# Changes to a nanobody designed against HPr

The target was the phosphocarrier protein HPr from Bacillales.

Target sequence: MEKSFKITTAEGLHARPATILVSSVSPFTASVELLYNNKSVNLKSIMGVMAQAVPAGAVVTISANGTDAEELISKVTEVIISQGLGEEC

Starting nanobody, numbered sequentially along the chain: EVQLQASGGGLVQPGGSLRLSCAASGIISSLDYVSWYRQAPGKQREVVATIFSDGGTIYQDSVEGRFTISRDMAKNTVYLQMNSLKPEDTAVYFCNAFRIPPGIDEYWGQGTQVTVSS

Predicted structure:
Amino acid sequence: MEKSFKITTAEGLHARPATILVSSVSPFTASVELLYNNKSVNLKSIMGVMAQAVPAGAVVTISANGTDAEELISKVTEVIISQGLGEEC
Amino acid sequence: EVQLQASGGGLVQPGGSLRLSCAASGIISSLDYVSWYRQAPGKQREVVATIFSDGGTIYQDSVEGRFTISRDMAKNTVYLQMNSLKPEDTAVYFCNAFRIPPGIDEYWGQGTQVTVSS
């Protein structure tokens, strides 16, 4: 299950936005990746997300696979919007 | 060489409290981020709480209001105060830190077991 977002934070997915995202998906059992610029990283890793160096305005895709993948995608979507990290696209 | 020492785990009854400590060898005041993770049997490691260099904090929903992450710059130590403990908090707890710049240097402490059982 996948969904794409445009990142709107001025700093991109630096430490604080990265931590917000990781914390939102951390409790789920599904595997989850953040895809950007043809690279994927484990969205449960704060270091991995920061190492992607996602800039402001970039489009990323979140891909989840597992029994709770739909709930995971719903939660991360809610967090991205409510915390002002990005927009669904 | 940076070393992290996590301690403070133990066996407690439901409703009890524990304070975990993550002591660093001389550089935690220069670390940009410190997080506590936990791993329950059969589950993936999950982030529980993070403290940033500016003092800001983020908590996982299931622990917010019960756990508090704090930093003592004089002791070069980060704490996780765990109150109102529940059986589902049973896990091995790990501290994680990293420093930016000049690159991204990541550090992990050894785990400390927390068991919440009657």
């Amino acid at each position: 299950m996948e969904k794409s977002f445009k990142i709107t934070t001025a700093e991109g997915l630096h430490a604080r936005p990265a931590t917000i995202l990781v914390s939102s998906v951390s409790p789920f059992t599904a595997s989850v990746e953040l895809l950007y610029n043809n690279k994927s990283v484990n969205l449960k890793s704060i270091m991995g997300v920061m190492a992607q160096a996602v800039p402001a305005g970039a489009v990323v895709t979140i891909s989840a696979n597992g029994t709770d993948a739909e709930e995971l995608i719903s939660k991360v979507t809610e967090v991205i919007i409510s915390q002002g990290l990005g927009e669904e696209c | 060489e940076v070393q992290l020492q996590a301690s403070g785990g133990g066996l407690v009854q439901p409703g009890g409290s524990l304070r975990l400590s993550c002591a660093a060898s001389g550089i935690i005041s220069s670390l940009d981020y410190v997080s506590w993770y936990r791993q329950a049997p059969g589950k993936q490691r999950e982030v529980v709480a993070t403290i940033f260099s500016d003092g800001g904090t983020i908590y996982q929903d299931s622990v917010e209001g019960r756990f508090t992450i704090s930093r003592d710059m004089a002791k070069n130590t980060v704490y996780l105060q765990m109150n109102s403990l529940k059986p589902e908090d049973t896990a091995v707890y790990f501290c994680n830190a990293f420093r930016i710049p000049p690159g991204i240097d990541e550090y992990w402490g050894q785990g400390t077991q927390v068991t919440v059982s009657s």

All structures and binding outcomes here were predicted from models of the target and binder together, and none was measured.

1. The variant changing binder threonine 50 to valine was predicted to behave as a severely compromised binder relative to the starting design, which remained the template (the best design so far). In CDR2, Thr50 had rested against target Thr19, but the variant could not be placed reliably on the target. Valine is about the same size, with a methyl in place of the hydroxyl, so the polar group may have mattered, although no hydrogen bond was seen to explain this.

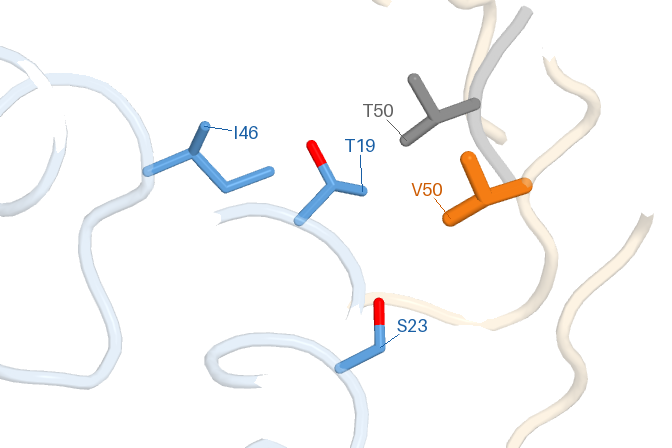
Threonine 50 to valine, with the old side chain in gray, the new one in orange, and target Thr19, Ser23 and Ile46 in blue. In every panel, a dashed line is a polar contact in that particular model; the text goes by what most predictions agree on, which may be fewer bonds.

2. Changing serine 35 to threonine, threonine 50 to proline and isoleucine 104 to serine seemed to diminish predicted affinity sharply. In the template, CDR1's Ser35 only grazed target Ile46, Thr50 met target Thr19, and CDR3's Ile104 lay against target Met47. The variant had no dependable binding geometry. Proline may have distorted the backbone, and serine offered little to a hydrophobic methionine, but the effects could not be separated.

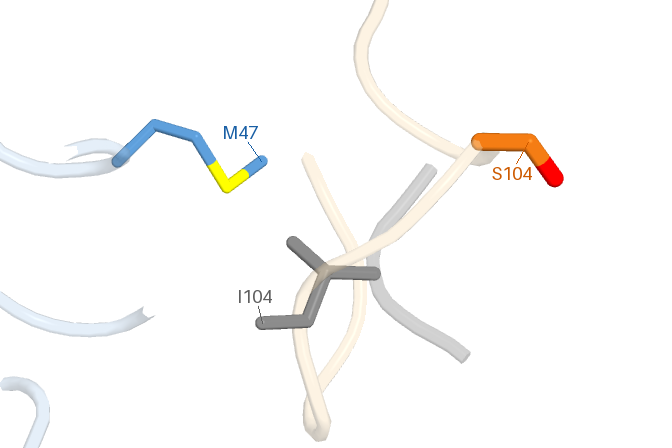
Isoleucine 104 to serine beside target Met47, with the variant laid onto the template's pose.

3. Changing phenylalanine 52 to alanine yielded a binder expected to grip the target far less firmly than the template. This CDR2 ring had covered target Ala15, Arg16 and Thr19, and without it no convincing complex emerged. Alanine's single methyl was probably too small to cover that stretch of helix.

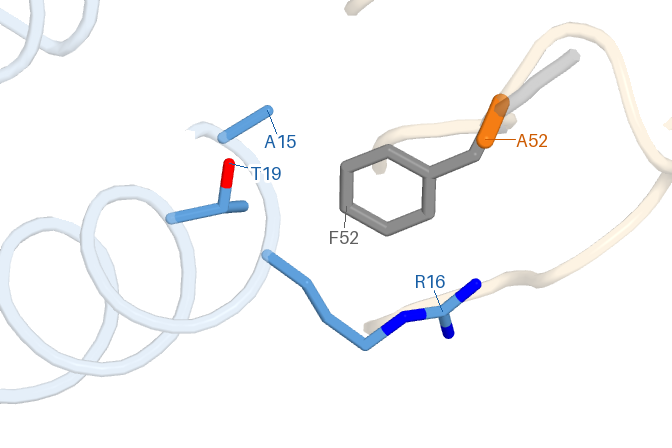
Phenylalanine 52 to alanine near target Ala15, Arg16 and Thr19, with the variant overlaid on the template's pose.

4. The variant changing tyrosine 33 to phenylalanine and glutamate 106 to aspartate behaved as a compromised binder in the predictions. Tyr33 in CDR1 had touched target Ala15, and Glu106 in CDR3 had leaned on target Met47. One change removed a hydroxyl and the other shortened an acidic side chain. With the variant's placement uncertain, neither could be singled out as the cause.

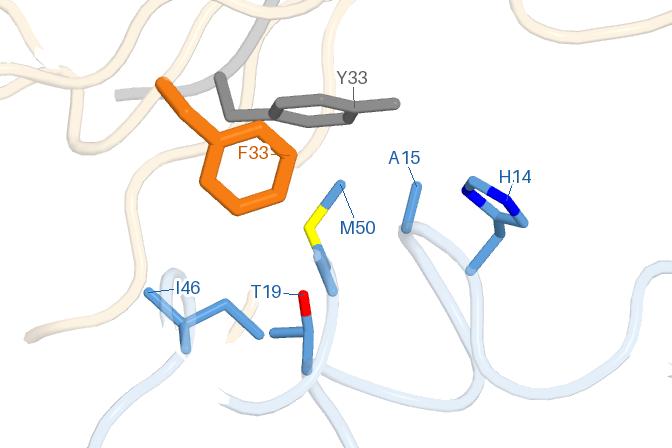
Tyrosine 33 to phenylalanine among target His14, Ala15, Thr19, Ile46 and Met50.

5. Changing threonine 50 to proline alone appeared to cut computed affinity greatly. Where Thr50 had sat against target Thr19, no trustworthy arrangement was found for proline. This change was thus enough to cause a large loss without its companions from variant 2. Like valine, proline lacks threonine's hydroxyl, and it may also have disturbed the strand by removing a backbone hydrogen bond donor.

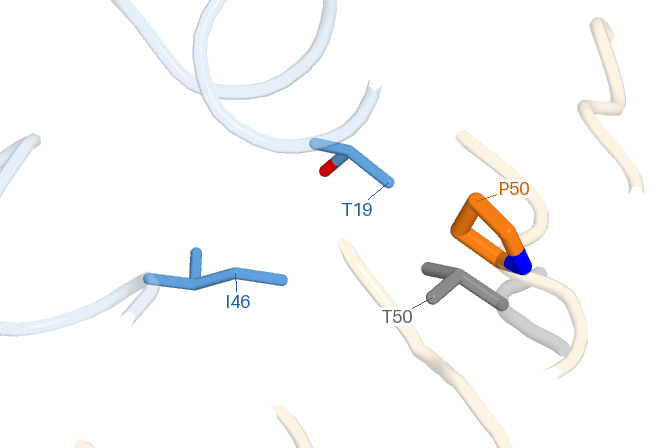
Threonine 50 to proline near target Thr19 and Ile46.

6. Changing tyrosine 33 to tryptophan and isoleucine 58 to serine gave a binder predicted to hold the target less firmly than the template. Tyr33 had contacted target Ala15, while Ile58 in CDR2 had lain across target Thr19 and Ile20. The new contacts could not be established. Crowding by the larger ring and loss of hydrophobic surface at position 58 were both plausible causes.

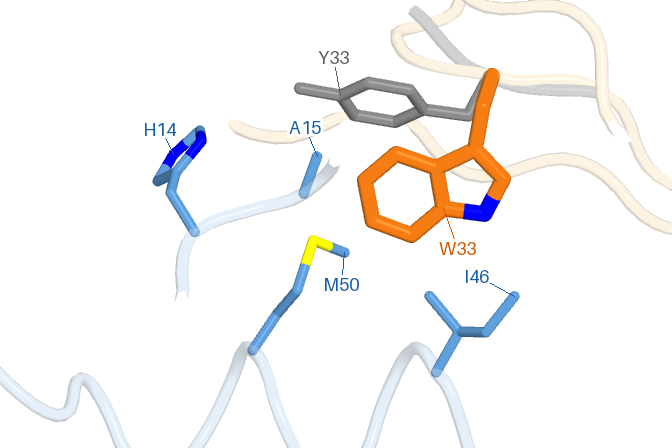
Tyrosine 33 to tryptophan near target His14, Ala15, Ile46 and Met50, with the variant laid onto the template's pose.

7. The variant changing isoleucine 58 to histidine was modelled as a badly compromised binder. Isoleucine had supplied a branched hydrocarbon surface to target Thr19 and Ile20, whereas the histidine variant found no well-defined position on the target. A flat, more polar ring presumably suited that patch poorly. The starting design was still the template.

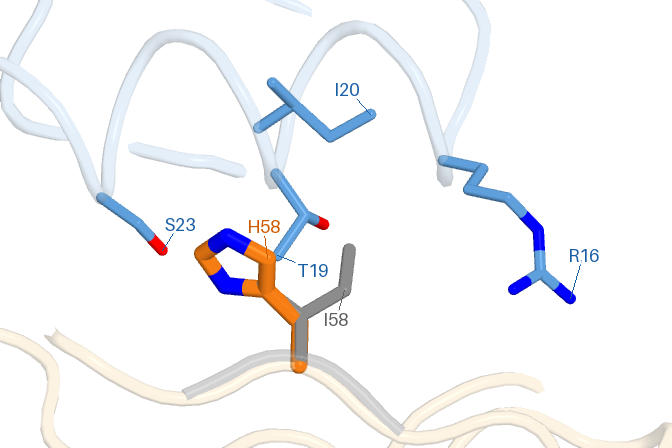
Isoleucine 58 to histidine near target Arg16, Thr19, Ile20 and Ser23, with the variant overlaid on the template's pose.

8. Changing phenylalanine 98 to leucine and isoleucine 100 to arginine, both in CDR3, seemed to enhance predicted affinity. Phe98 had reached target Ile46, Met47 and Met50, of which Leu98 kept only Met47. Arg100 lay against target Met50 as isoleucine had, perhaps using the hydrocarbon part of its side chain. These contacts did not explain the gain, and neither change could be credited alone. Both were carried into the new template.

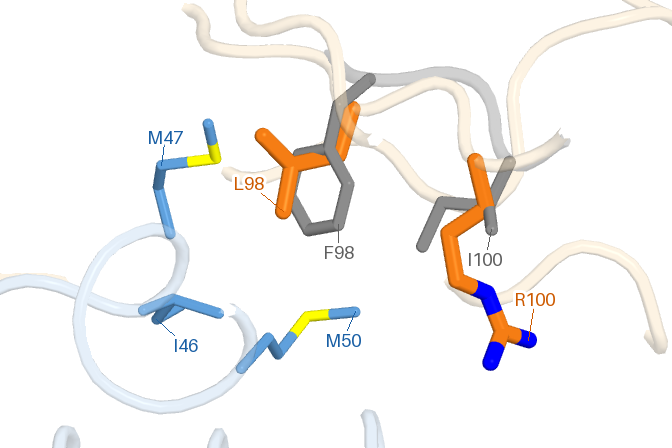
Phenylalanine 98 to leucine and isoleucine 100 to arginine beside target Ile46, Met47 and Met50.

9. Changing tyrosine 33 to phenylalanine yielded a binder predicted to grip the target more firmly than the template. Tyr33 by now contacted target Ala15, Ile46 and Met50, and Phe33 kept the same partners. These are all nonpolar, so removing the hydroxyl may have spared the cost of burying a polar group. The loss in variant 4 therefore probably reflected Asp106 or the different CDR3 of that template. Phe33 was carried forward.

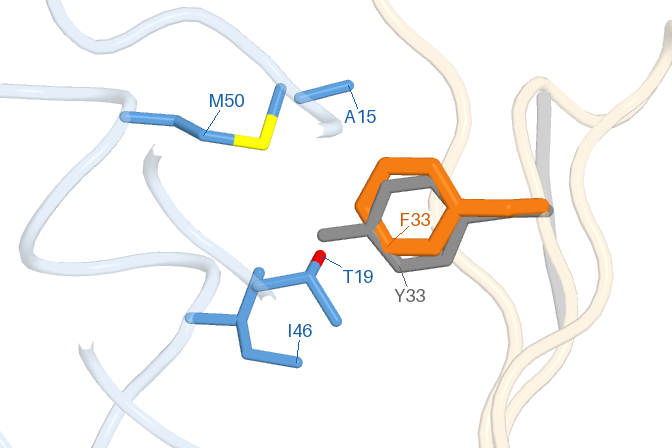
Tyrosine 33 to phenylalanine among target Ala15, Thr19, Ile46 and Met50.

10. The variant changing isoleucine 104 to valine behaved as a weaker binder in the predictions. In this template Ile104 reached target Met47, Met50 and Ala51, while Val104 made no lasting contact. Valine is also branched and hydrophobic but has one carbon fewer, which suggested that reach mattered here. Ile104 was retained.

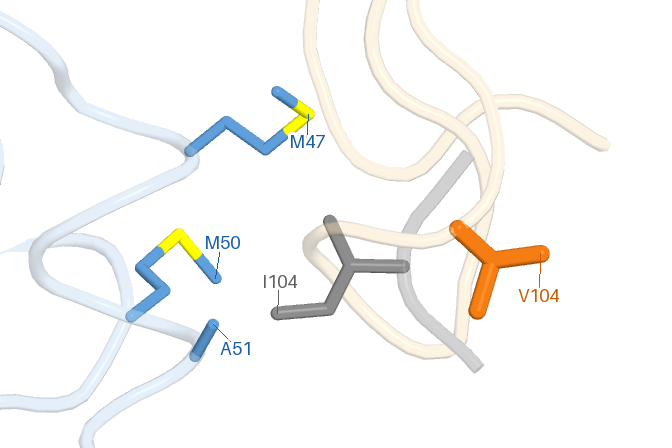
Isoleucine 104 to valine near target Met47, Met50 and Ala51.

11. Changing leucine 98 to tyrosine, arginine 100 to glutamine and glutamate 106 to leucine appeared to lower computed affinity steeply. Leu98 had contacted target Ile46 and Met47 in this template, and Tyr98 shifted to target Met47 and Met50. Gln100 no longer held target Met50, and Leu106 lost target Met47. The unchanged binder Ile104 also let go of target Met50 and Ala51, suggesting that the changes together had displaced the loop.

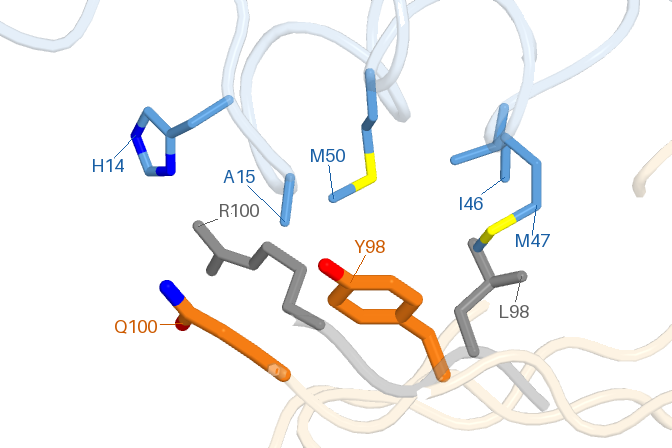
Leucine 98 to tyrosine and arginine 100 to glutamine near target His14, Ala15, Ile46, Met47 and Met50.

12. Changing valine 34 to methionine, leucine 98 to phenylalanine and glutamate 106 to aspartate produced a binder expected to hold the target much less firmly than the template. Position 34 in CDR1 had no persistent target contact before or after. Phe98 traded target Ile46 for Met50 while keeping Met47, and Asp106 still met target Met47, but binder Ile104 lost target Met50. These modest shifts did not readily account for so large a drop. The longer Met34 might have disturbed the nanobody's own packing, though its effect was not isolated.

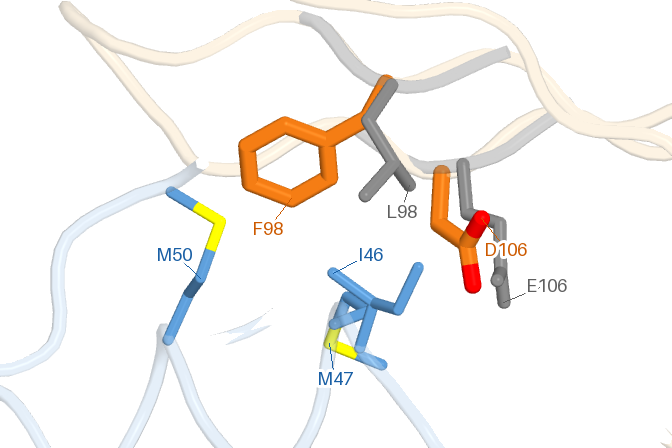
Leucine 98 to phenylalanine and glutamate 106 to aspartate beside target Ile46, Met47 and Met50.

13. The variant changing threonine 50 to tyrosine and phenylalanine 52 to leucine was predicted to be a much poorer binder. Both original residues had pressed against target Thr19, with Phe52 also covering target Ala15 and Arg16. No reliable complex was obtained for the variant. Tyrosine may have been too bulky, and leucine may have covered less of the helix than the ring did. The template stayed as it was.

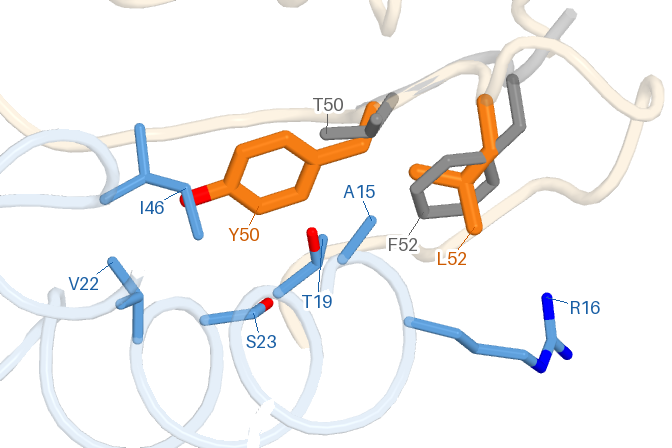
Threonine 50 to tyrosine and phenylalanine 52 to leucine near target Ala15, Arg16, Thr19, Val22, Ser23 and Ile46.

14. Changing leucine 31 to isoleucine, leucine 98 to phenylalanine and arginine 100 to isoleucine seemed to enhance modelled affinity. Phe98 kept target Ile46 and Met47 and added Met50, while Ile100 kept target Met50 and added His14. Binder Ile104 lost target Ala51, and position 31 in CDR1 made no regular target contact with either side chain. Broader hydrophobic coverage may have helped. However, the CDR3 changes reversed those of variant 8, so their value may have depended on Phe33, or Ile31 may have contributed indirectly. All three changes entered the template.

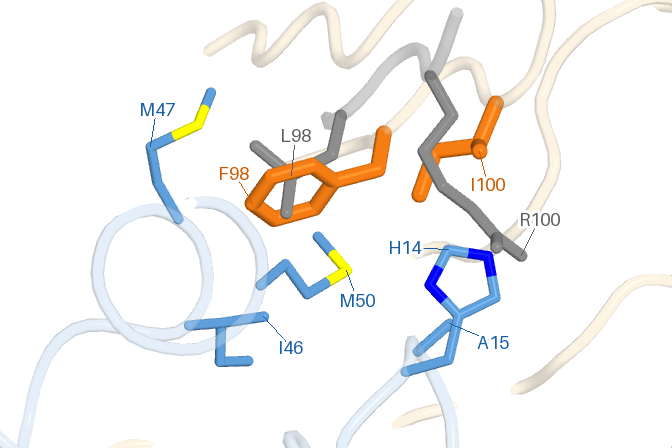
Leucine 98 to phenylalanine and arginine 100 to isoleucine near target His14, Ala15, Ile46, Met47 and Met50.

15. Changing phenylalanine 98 to leucine and isoleucine 104 to arginine yielded a binder computed to grip the target far less firmly than the template. Leu98 retained target Ile46 and Met47, and Arg104 contacted target Met47 and Ala51, but both positions gave up target Met50. A new contact between binder Ile58 and target Arg16 did not compensate. Reduced coverage of Met50 and a charge beside a nonpolar patch could each have contributed.

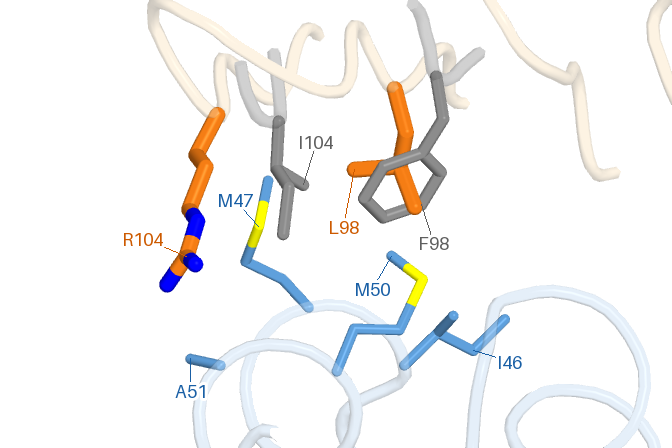
Phenylalanine 98 to leucine and isoleucine 104 to arginine beside target Ile46, Met47, Met50 and Ala51.

16. The variant changing phenylalanine 33 to leucine, phenylalanine 52 to tryptophan and phenylalanine 98 to histidine behaved as a severely compromised binder in the predictions. Between them, the original rings had covered target Ala15, Arg16 and Thr19 on one helix and Ile46, Met47 and Met50 on another. The variant could not be positioned with confidence, leaving it unclear whether the smaller, the larger or the more polar replacement mattered most.

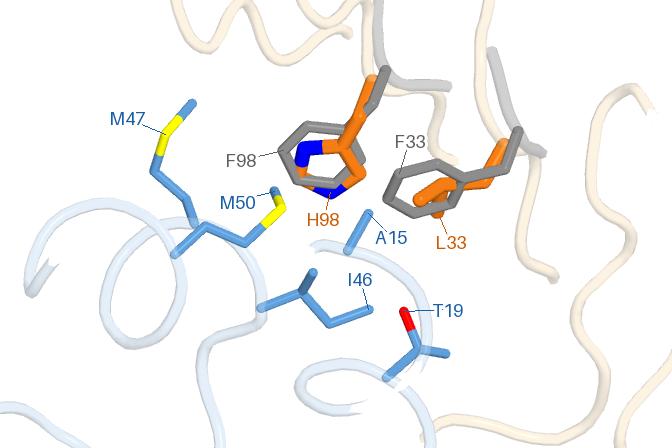
Phenylalanine 33 to leucine and phenylalanine 98 to histidine near target Ala15, Thr19, Ile46, Met47 and Met50.

17. Changing phenylalanine 33 to histidine seemed to diminish predicted affinity. Phe33 had nestled against target Ala15, Ile46 and Met50, whereas His33 only brushed target Ala15, Thr19 and Ile46. The smaller, more polar ring probably filled this hydrophobic site less well, consistent with the preference for phenylalanine over tyrosine in variant 9. The change was not kept.

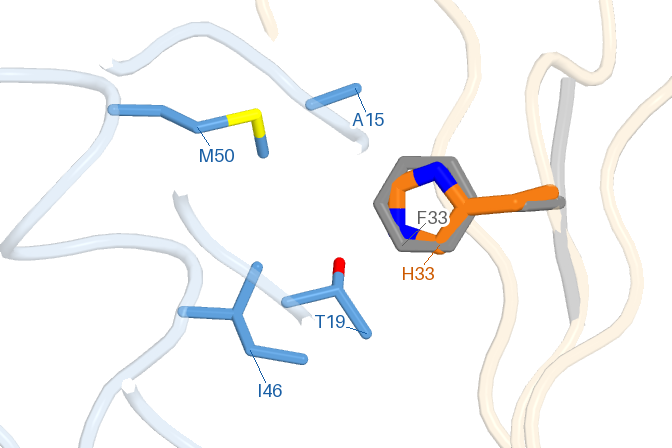
Phenylalanine 33 to histidine among target Ala15, Thr19, Ile46 and Met50.

The best design overall was variant 14: EVQLQASGGGLVQPGGSLRLSCAASGIISSIDFVSWYRQAPGKQREVVATIFSDGGTIYQDSVEGRFTISRDMAKNTVYLQMNSLKPEDTAVYFCNAFRIPPGIDEYWGQGTQVTVSS

It was predicted to bind far better than the starting design, with a confidently modelled interface. Because positions 98 and 100 had returned to their original residues, its only net changes were leucine 31 to isoleucine and tyrosine 33 to phenylalanine. Only the latter was tested alone.

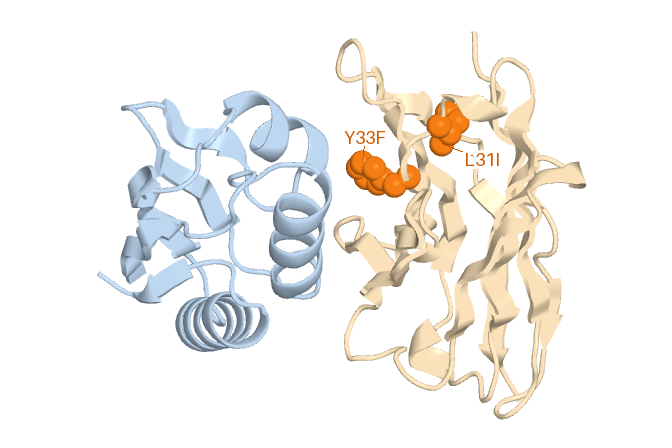
The whole final complex, with the target in pale blue, the binder in pale orange and the side chains that differ from the start as orange spheres.

Against this target, the predictions favored hydrophobic coverage of the patch formed by target Ile46, Met47 and Met50. Binder Phe33 linked that patch to target Ala15 and did better than the more polar tyrosine or histidine. Binder Phe98, Ile100 and Ile104 completed the coverage, with Glu106 alongside target Met47. Position 104 appeared to need isoleucine's reach, while positions 98 and 100 also accepted leucine and arginine as a pair.

Along the target helix bearing Ala15, Arg16, Thr19 and Ile20, the predictions favored the original CDR2: a small hydroxyl-bearing Thr50, an aromatic Phe52 and an aliphatic Ile58. The final model also kept salt bridges from binder Asp54 to target Arg16 and from binder Asp61 to target Lys75. Framework Gln44 and the Val47 backbone formed hydrogen bonds to target Lys44 and Ser26 respectively, and binder Glu46, Val47 and Gln60 together lay against target Val22, Ser23, Ser26 and Pro27. Asp54 and these framework positions were never varied, so their importance was untested.

The predictions argued against valine or proline at binder position 50, trimming the side chains at 52 or 104, and histidine at 33 or 58. Every variant that replaced Glu106 also had weaker predicted binding, though each carried other changes as well.